User: What chemical problem does this site pose for a nanobody? The target is a DUF306 domain-containing protein from unclassified Acidobacteriota.

Target: MNRLTRAAVLAAGLLLAAACDESLTRPSDIEGRTWRLVSLTRTGTASINVADPSRYTLRFADGGHVNVRSDCNTCGGAYSLTGTSFSIGALACTRAFCGDASLDADYTRALQTARSLARAGTELTIQCDGVVLRFQM

Starting nanobody: QVQLQESGGGLVQAGGSLRLSCAASGSISSFAVMGWYRQAPGKLRELVAAIFSDGSTFYADSVKGRFTISRDNAKNTVYLQMNSLKAEDTAVYYCNALEFGDDPNIDYWGQGTQVTVSS

In silico complex, binder last:
């Protein structure tokens, strides 16, 4: 009686441990949402934590368009996403001066060098040339 | 060369409305973005509102809900409808248009129109 009970418990335990679930991220999963920049990291330096993420945003609109808020400025452009390969075409940005402490220039320059994009839940990571941008939904 | 001409400024009482117009001498459909900036005496020029070629818009936090930017491609004109005007809206308002270029992008500015809001 004890050997059959132990075998049944092991079989049930193995079946429960074999349950896996993987969420697939699709390009459509990033559209229509506002992504807020929480950090900007240059290769070989400490991360810059963004004090007000609502002033540094990225929104993927219909038809392959991207809308950007960059502090006191706004930009528009086109994007492409194939798998994780990601790029933004030329950004057209307004030209206000946002102050010496602004990340305006850093943020828009990084976006124009974007190479890949990955979403994990409520987080979005964009790899740029020498820069990593991390966003929260 | 494209010329931008603003009109519709003037004196208005607080709580009133004005509609600014920016007429372009050429087609506005070729611009990536057009916008309104304002500058009060002793202050830096600030962005007020922008409209992109895809129709998307942006508003400064100080004017959101009170101002509306729009355009009419047939008339080659961009408008700024300003409602619920406040004394702090007093400024010279400038129209700007940006076309895509290789490097740098080419932009155009109007000469400005005065808006004065009396309390």
């Amino acid at each position: 009686m004890n050997r059959l009970t132990r075998a049944a418990v092991l079989a049930a335990g193995l079946l429960l441990a074999a349950a896996c679930d993987e969420s697939l991220t699709r390009p459509s999963d990033i559209e229509g949402r506002t992504w807020r920049l929480v950090s900007l990291t240059r290769t070989g330096t400490a991360s810059i934590n963004v004090a007000d993420p609502s002033r540094y945003t990225l929104r993927f609109a219909d038809g392959g368009h991207v809308n950007v808020r960059s502090d006191c400025n706004t930009c528009g452009g086109a994007y492409s996403l194939t798998g994780t390969s990601f790029s933004i075409g030329a950004l057209a940005c307004t030209r206000a001066f946002c102050g010496d402490a602004s990340l305006d220039a850093d943020y828009t320059r990084a976006l124009q060098t974007a190479r890949s994009l990955a979403r994990a839940g409520t987080e979005l990571t964009i790899q740029c040339d020498g820069v990593v941008l991390r966003f929260q939904m | 060369q494209v010329q931008l001409q603003e009109s519709g400024g003037g004196l208005v009482q607080a709580g009133g409305s004005l509609r600014l117009s920016c007429a372009a001498s050429g087609s506005i459909s070729s611009f990536a973005v057009m916008g309104w900036y304002r500058q009060a005496p002793g202050k830096l020029r600030e962005l007020v509102a922008a409209i992109f070629s895809d129709g998307s818009t942006f508003y400064a936090d100080s004017v959101k809900g009170r101002f509306t930017i729009s355009r009419d491609n047939a008339k080659n004109t961009v408008y700024l409808q300003m409602n619920s005007l406040k004394a702090e809206d007093t400024a010279v308002y400038y129209c700007n248009a940006l076309e895509f270029g290789d490097d740098p992008n080419i932009d155009y500015w109007g000469q400005g129109t005065q808006v004065t809001v009396s309390s």

Model: The site mixes small residues, which offer little to grip, with arginines, whose charges need water or a partner. Initially, the binder's F52 and F58 cover the strand around target T74, while its CDR3 meets the target loop from A90 to R95. Numbering is sequential along each chain, with no antibody scheme. All structures and outcomes here are computed predictions, and real binding may differ.

User: What do F52M, F58Y and L98D do to the binder?

Model: The design is predicted to bind far worse, with no reliable placement. Originally, F52 covers target T74 to G76, F58 meets R69 and T74, and L98 touches A92. Burying aspartate is probably costly, but any of these edits could contribute.

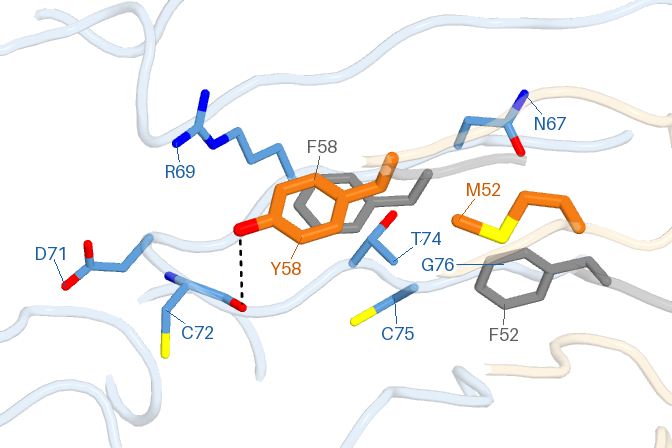
F52M and F58Y near target R69, T74 and G76, with old side chains gray, new ones orange and target residues blue. Each close-up shows one of several predicted models, with close polar atoms joined by dashes; the text counts only contacts that most of the models share.

User: And D102P, P104E and N105D in CDR3?

Model: These are expected to reduce affinity sharply, leaving the position uncertain. Only N105 has a steady contact beforehand, a backbone hydrogen bond to target R95. Relocating a proline may reshape the loop presenting it.

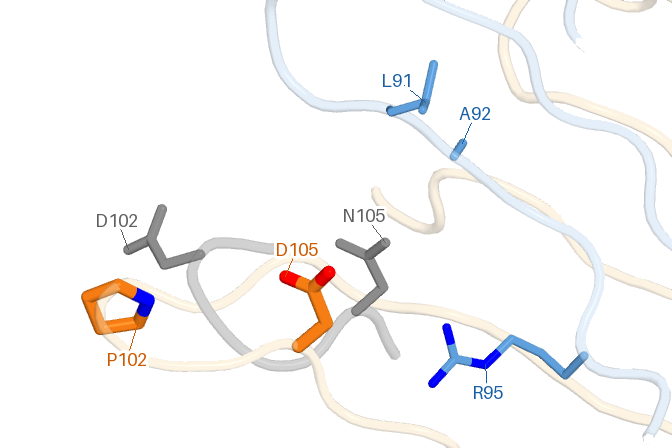
N105D and D102P near target A92 and R95.

User: How about L98W with D107E?

Model: The pair is predicted to weaken binding greatly, and no clear arrangement emerges. Tryptophan may crowd target A92, while the longer glutamate may misalign the salt bridge that D107 makes with target R95.

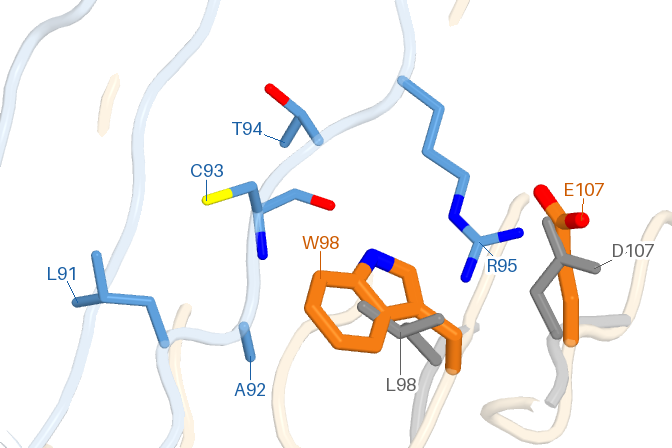
L98W and D107E beside target A92 and R95.

User: What about F58A with D107Q?

Model: This design is also predicted to bind much worse, without settling anywhere. Alanine removes the ring lying against target R69 and T74, and glutamine removes the charge facing R95.

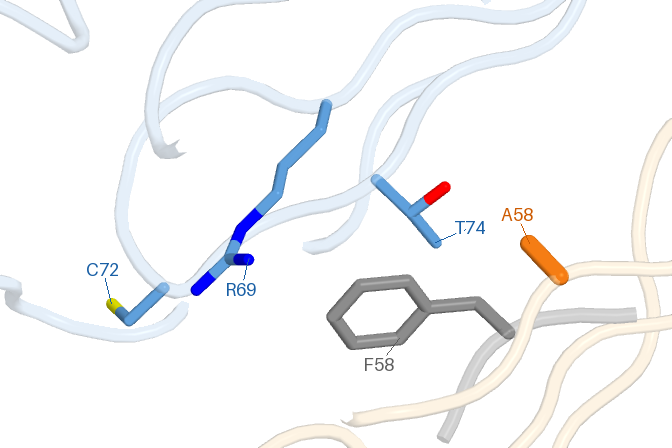
F58A beside target R69, C72 and T74.

User: What does F100P do alone?

Model: It is expected to reduce affinity severely, with no dependable pose. F100 rests against target A90 and A92; proline has less reach and restricts the backbone, probably spoiling that fit.

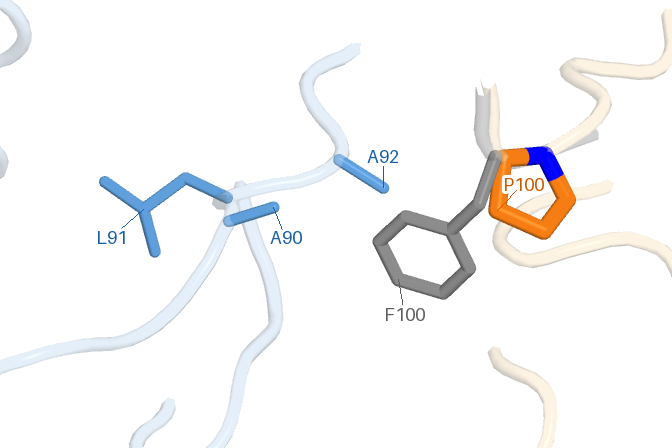
F100P beside target A90, L91 and A92.

User: And F58V, F100W and N105P?

Model: Together they are predicted to weaken binding greatly, leaving the placement unclear. Valine offers target R69 and T74 less surface, tryptophan adds bulk by A90 and A92, and proline may disturb the backbone bond to R95. Their effects cannot be separated.

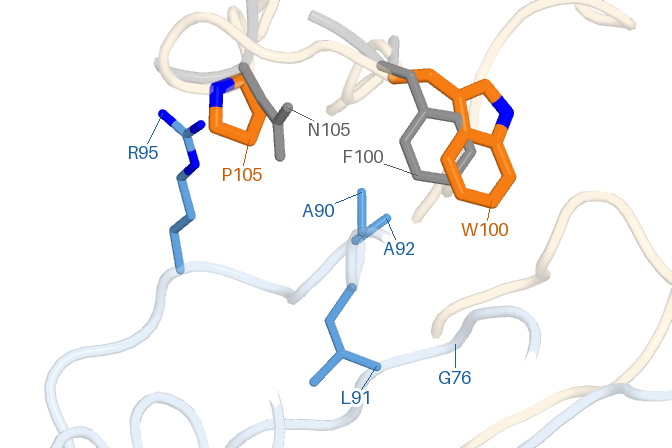
N105P and F100W near target A90, A92 and R95.

User: What happens with D107G?

Model: The nanobody is predicted to bind far worse and has no well-defined position. This lone edit removes the salt bridge to target R95, suggesting that the pairing anchors CDR3, though glycine's flexibility could matter too.

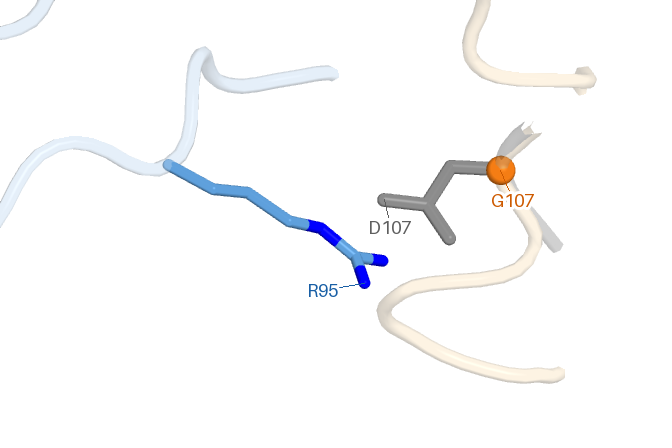
D107G beside target R95.

User: How do E99R, F100L and N105Q fare?

Model: They are expected to enhance affinity, and this becomes the working design. The pose shifts. R99 grazes target A92, where E99 had no steady contact, and L100 meets G76, G77 and A90. Q105 replaces the backbone bond to R95 by lying along A92 and R95 and hydrogen bonding to the C93 backbone. Glutamine's extra reach plausibly helps, but no edit is isolated.

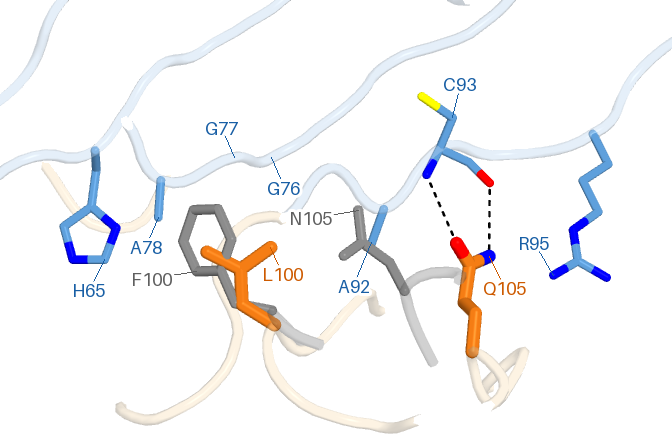
F100L and N105Q near target G76, A92, C93 and R95.

User: What does A32P do in CDR1?

Model: It is predicted to strengthen binding greatly and joins the working design. Like alanine, proline touches target G76. Elsewhere, binder V33 gains C75, Y37 regains a hydrogen bond to the R95 backbone and L47 regains T94, although D54 leaves A61 and L100 leaves G77. A stiffer CDR1 may seat the whole face better.

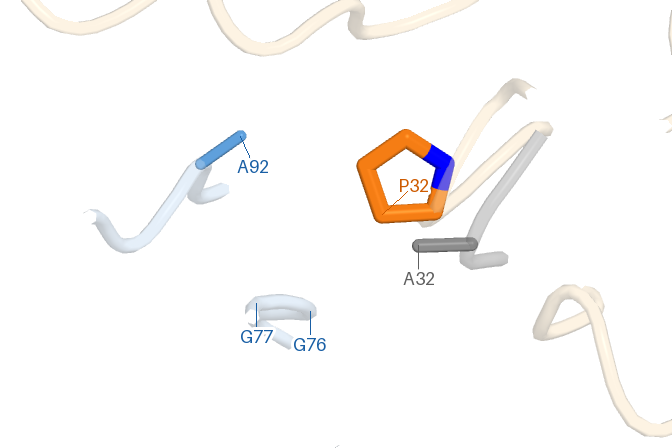
A32P near target G76, G77 and A92.

User: And D54S, L98R and Q105I?

Model: The result is predicted to bind much worse, with no trustworthy placement. Serine cannot keep D54's salt bridge to target R59, arginine brings charge where L98 covers A92 to T94, and isoleucine cannot make Q105's side-chain bond to C93.

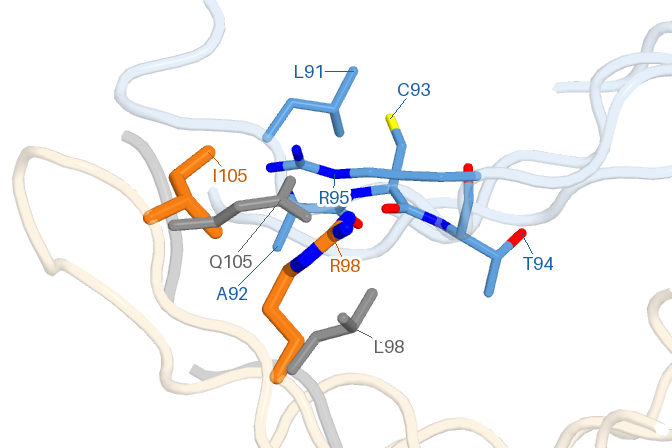
L98R and Q105I beside target A92, C93 and R95.

User: What about S56D with P104E?

Model: This pair is expected to reduce affinity. S56 hydrogen bonds to target N67, whereas D56 only brushes N67 and R59. Position 104 has no steady contact either way, so any effect there is probably indirect.

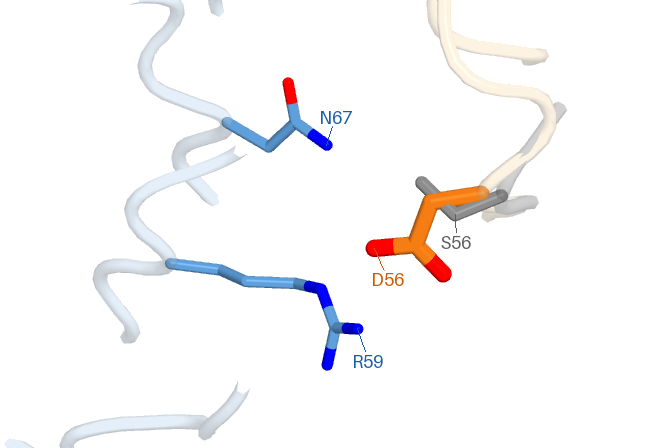
S56D near target R59 and N67.

User: How do V33L, F52M and L100P compare?

Model: They are predicted to weaken binding substantially. L33 trades target C75 for T74, C93 and T94, M52 trades T74 for G76, and P100 loses L91. Binder P32 also leaves G76, so the new contacts may come at the expense of overall fit.

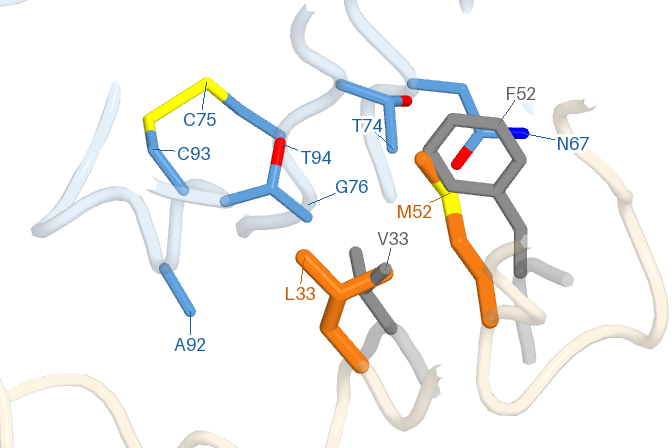
F52M and V33L near target N67, T74, C75 and C93.

User: And P32T with F52Y?

Model: That design is predicted to bind far worse. T32 still touches target G76, and Y52 gains a hydrogen bond to the V68 backbone but leaves T74. The V33, Y37 and L47 contacts that arrived with A32P are lost or redirected, consistent with proline organizing them, although tyrosine may contribute.

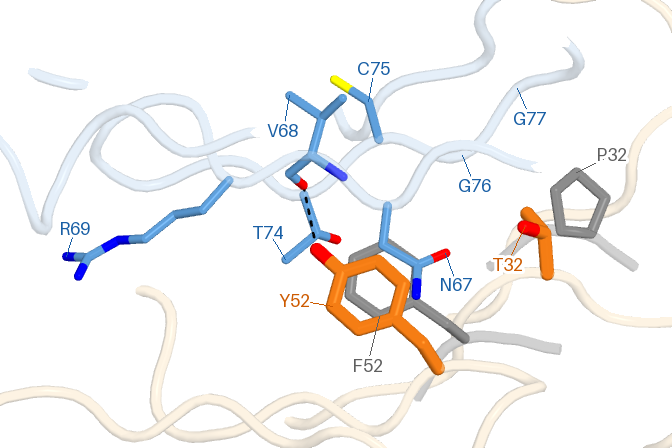
F52Y and P32T near target V68, T74 and G76.

User: What do F58Y and L98K give?

Model: They are expected to reduce affinity steeply, and the nanobody binds in a different modelled pose. Y58 leaves target R69, C72 and T74 for A90. K98 abandons A92 to T94, lying along T74 to G76 and hydrogen bonding to N67. The added polarity may suit the original patches poorly.

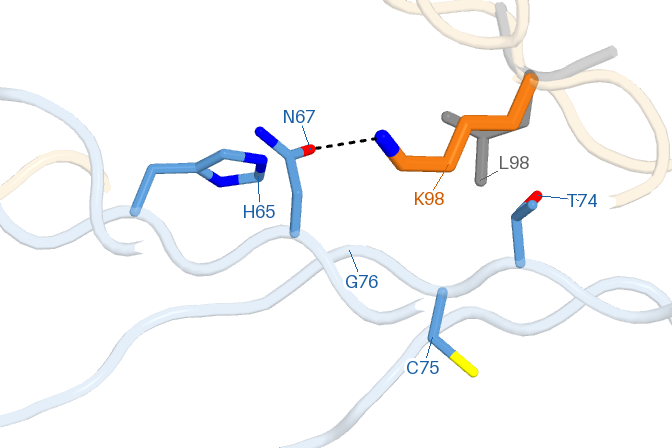
L98K near target N67, T74 and G76.

User: What about S30R, P32A and Q105D?

Model: These are predicted to weaken binding greatly, leaving no clear pose. S30 has no steady contact to lose, but P32A undoes the favorable proline by target G76, and aspartate cannot donate Q105's hydrogen bond to the C93 backbone.

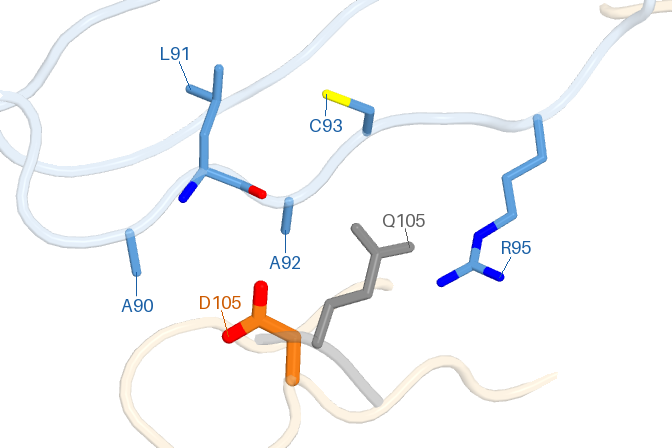
Q105D near target A92, C93 and R95.

User: And F52S with Q105N?

Model: This combination is predicted to bind much worse. S52 hydrogen bonds to target N67 but gives up the ring's contact with T74. N105 holds no steady contact, apparently too short here to replace glutamine. Binder L44 also loses target F97.

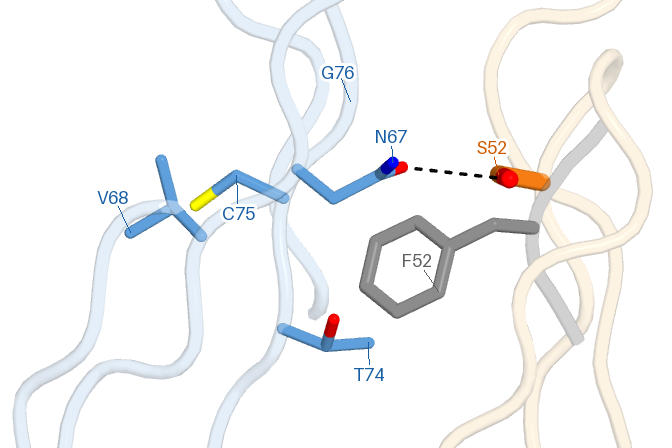
F52S near target N67 and T74.

User: How does S56D fare with D103G?

Model: The pair is expected to enhance affinity and is carried forward. D56 again trades the hydrogen bond to target N67 for slight contact with N67 and R59. Position 103 has no steady contact before or after, while binder P32 gains target A92. S56D fares oppositely with P104E, so the accompanying edit matters, perhaps through CDR3 shape or charge; the contacts do not settle why.

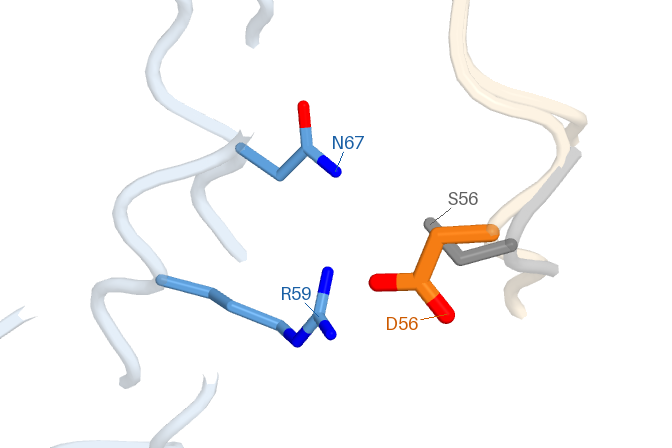
S56D beside target R59 and N67.

User: Which design is best overall, and what does this target want?

Model: The best carries A32P, S56D, E99R, F100L, D103G and N105Q. It is predicted to bind far better than the start, with a confidently modelled interface.

Final nanobody: QVQLQESGGGLVQAGGSLRLSCAASGSISSFPVMGWYRQAPGKLRELVAAIFSDGDTFYADSVKGRFTISRDNAKNTVYLQMNSLKAEDTAVYYCNALRLGDGPQIDYWGQGTQVTVSS

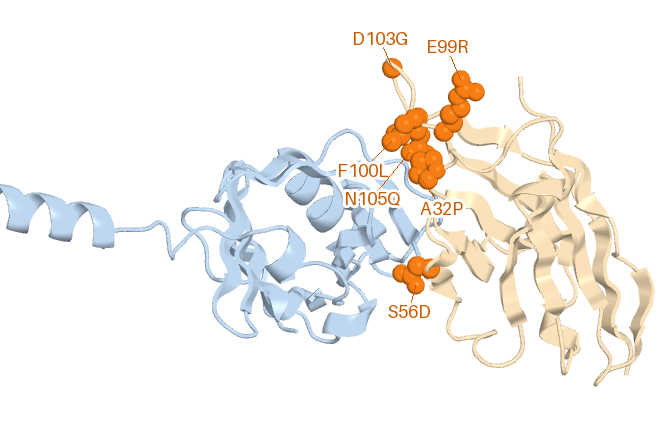
The final complex, with the target pale blue, the binder pale orange and side chains that differ from the start as orange spheres.

The predictions favor close nonpolar cover of the target's small residues: proline at binder position 32 against G76, valine at 33 against C75, phenylalanines at 52 and 58 around T74, and leucines at 98 and 100 along A90 to T94. Framework L44 and L47 cover target F97 and T94.

They also favor well-placed polar partners. Binder D107, D54 and D61 pair with target R95, R59 and R55 respectively, while Q105 and Y37 hydrogen bond to the backbone of C93 and R95.

Single edits give the clearest guidance: keep P32 and D107, and avoid proline at 100. Combined edits suggest, less certainly, avoiding charge or bulk at 98, replacing either phenylalanine, or shortening Q105.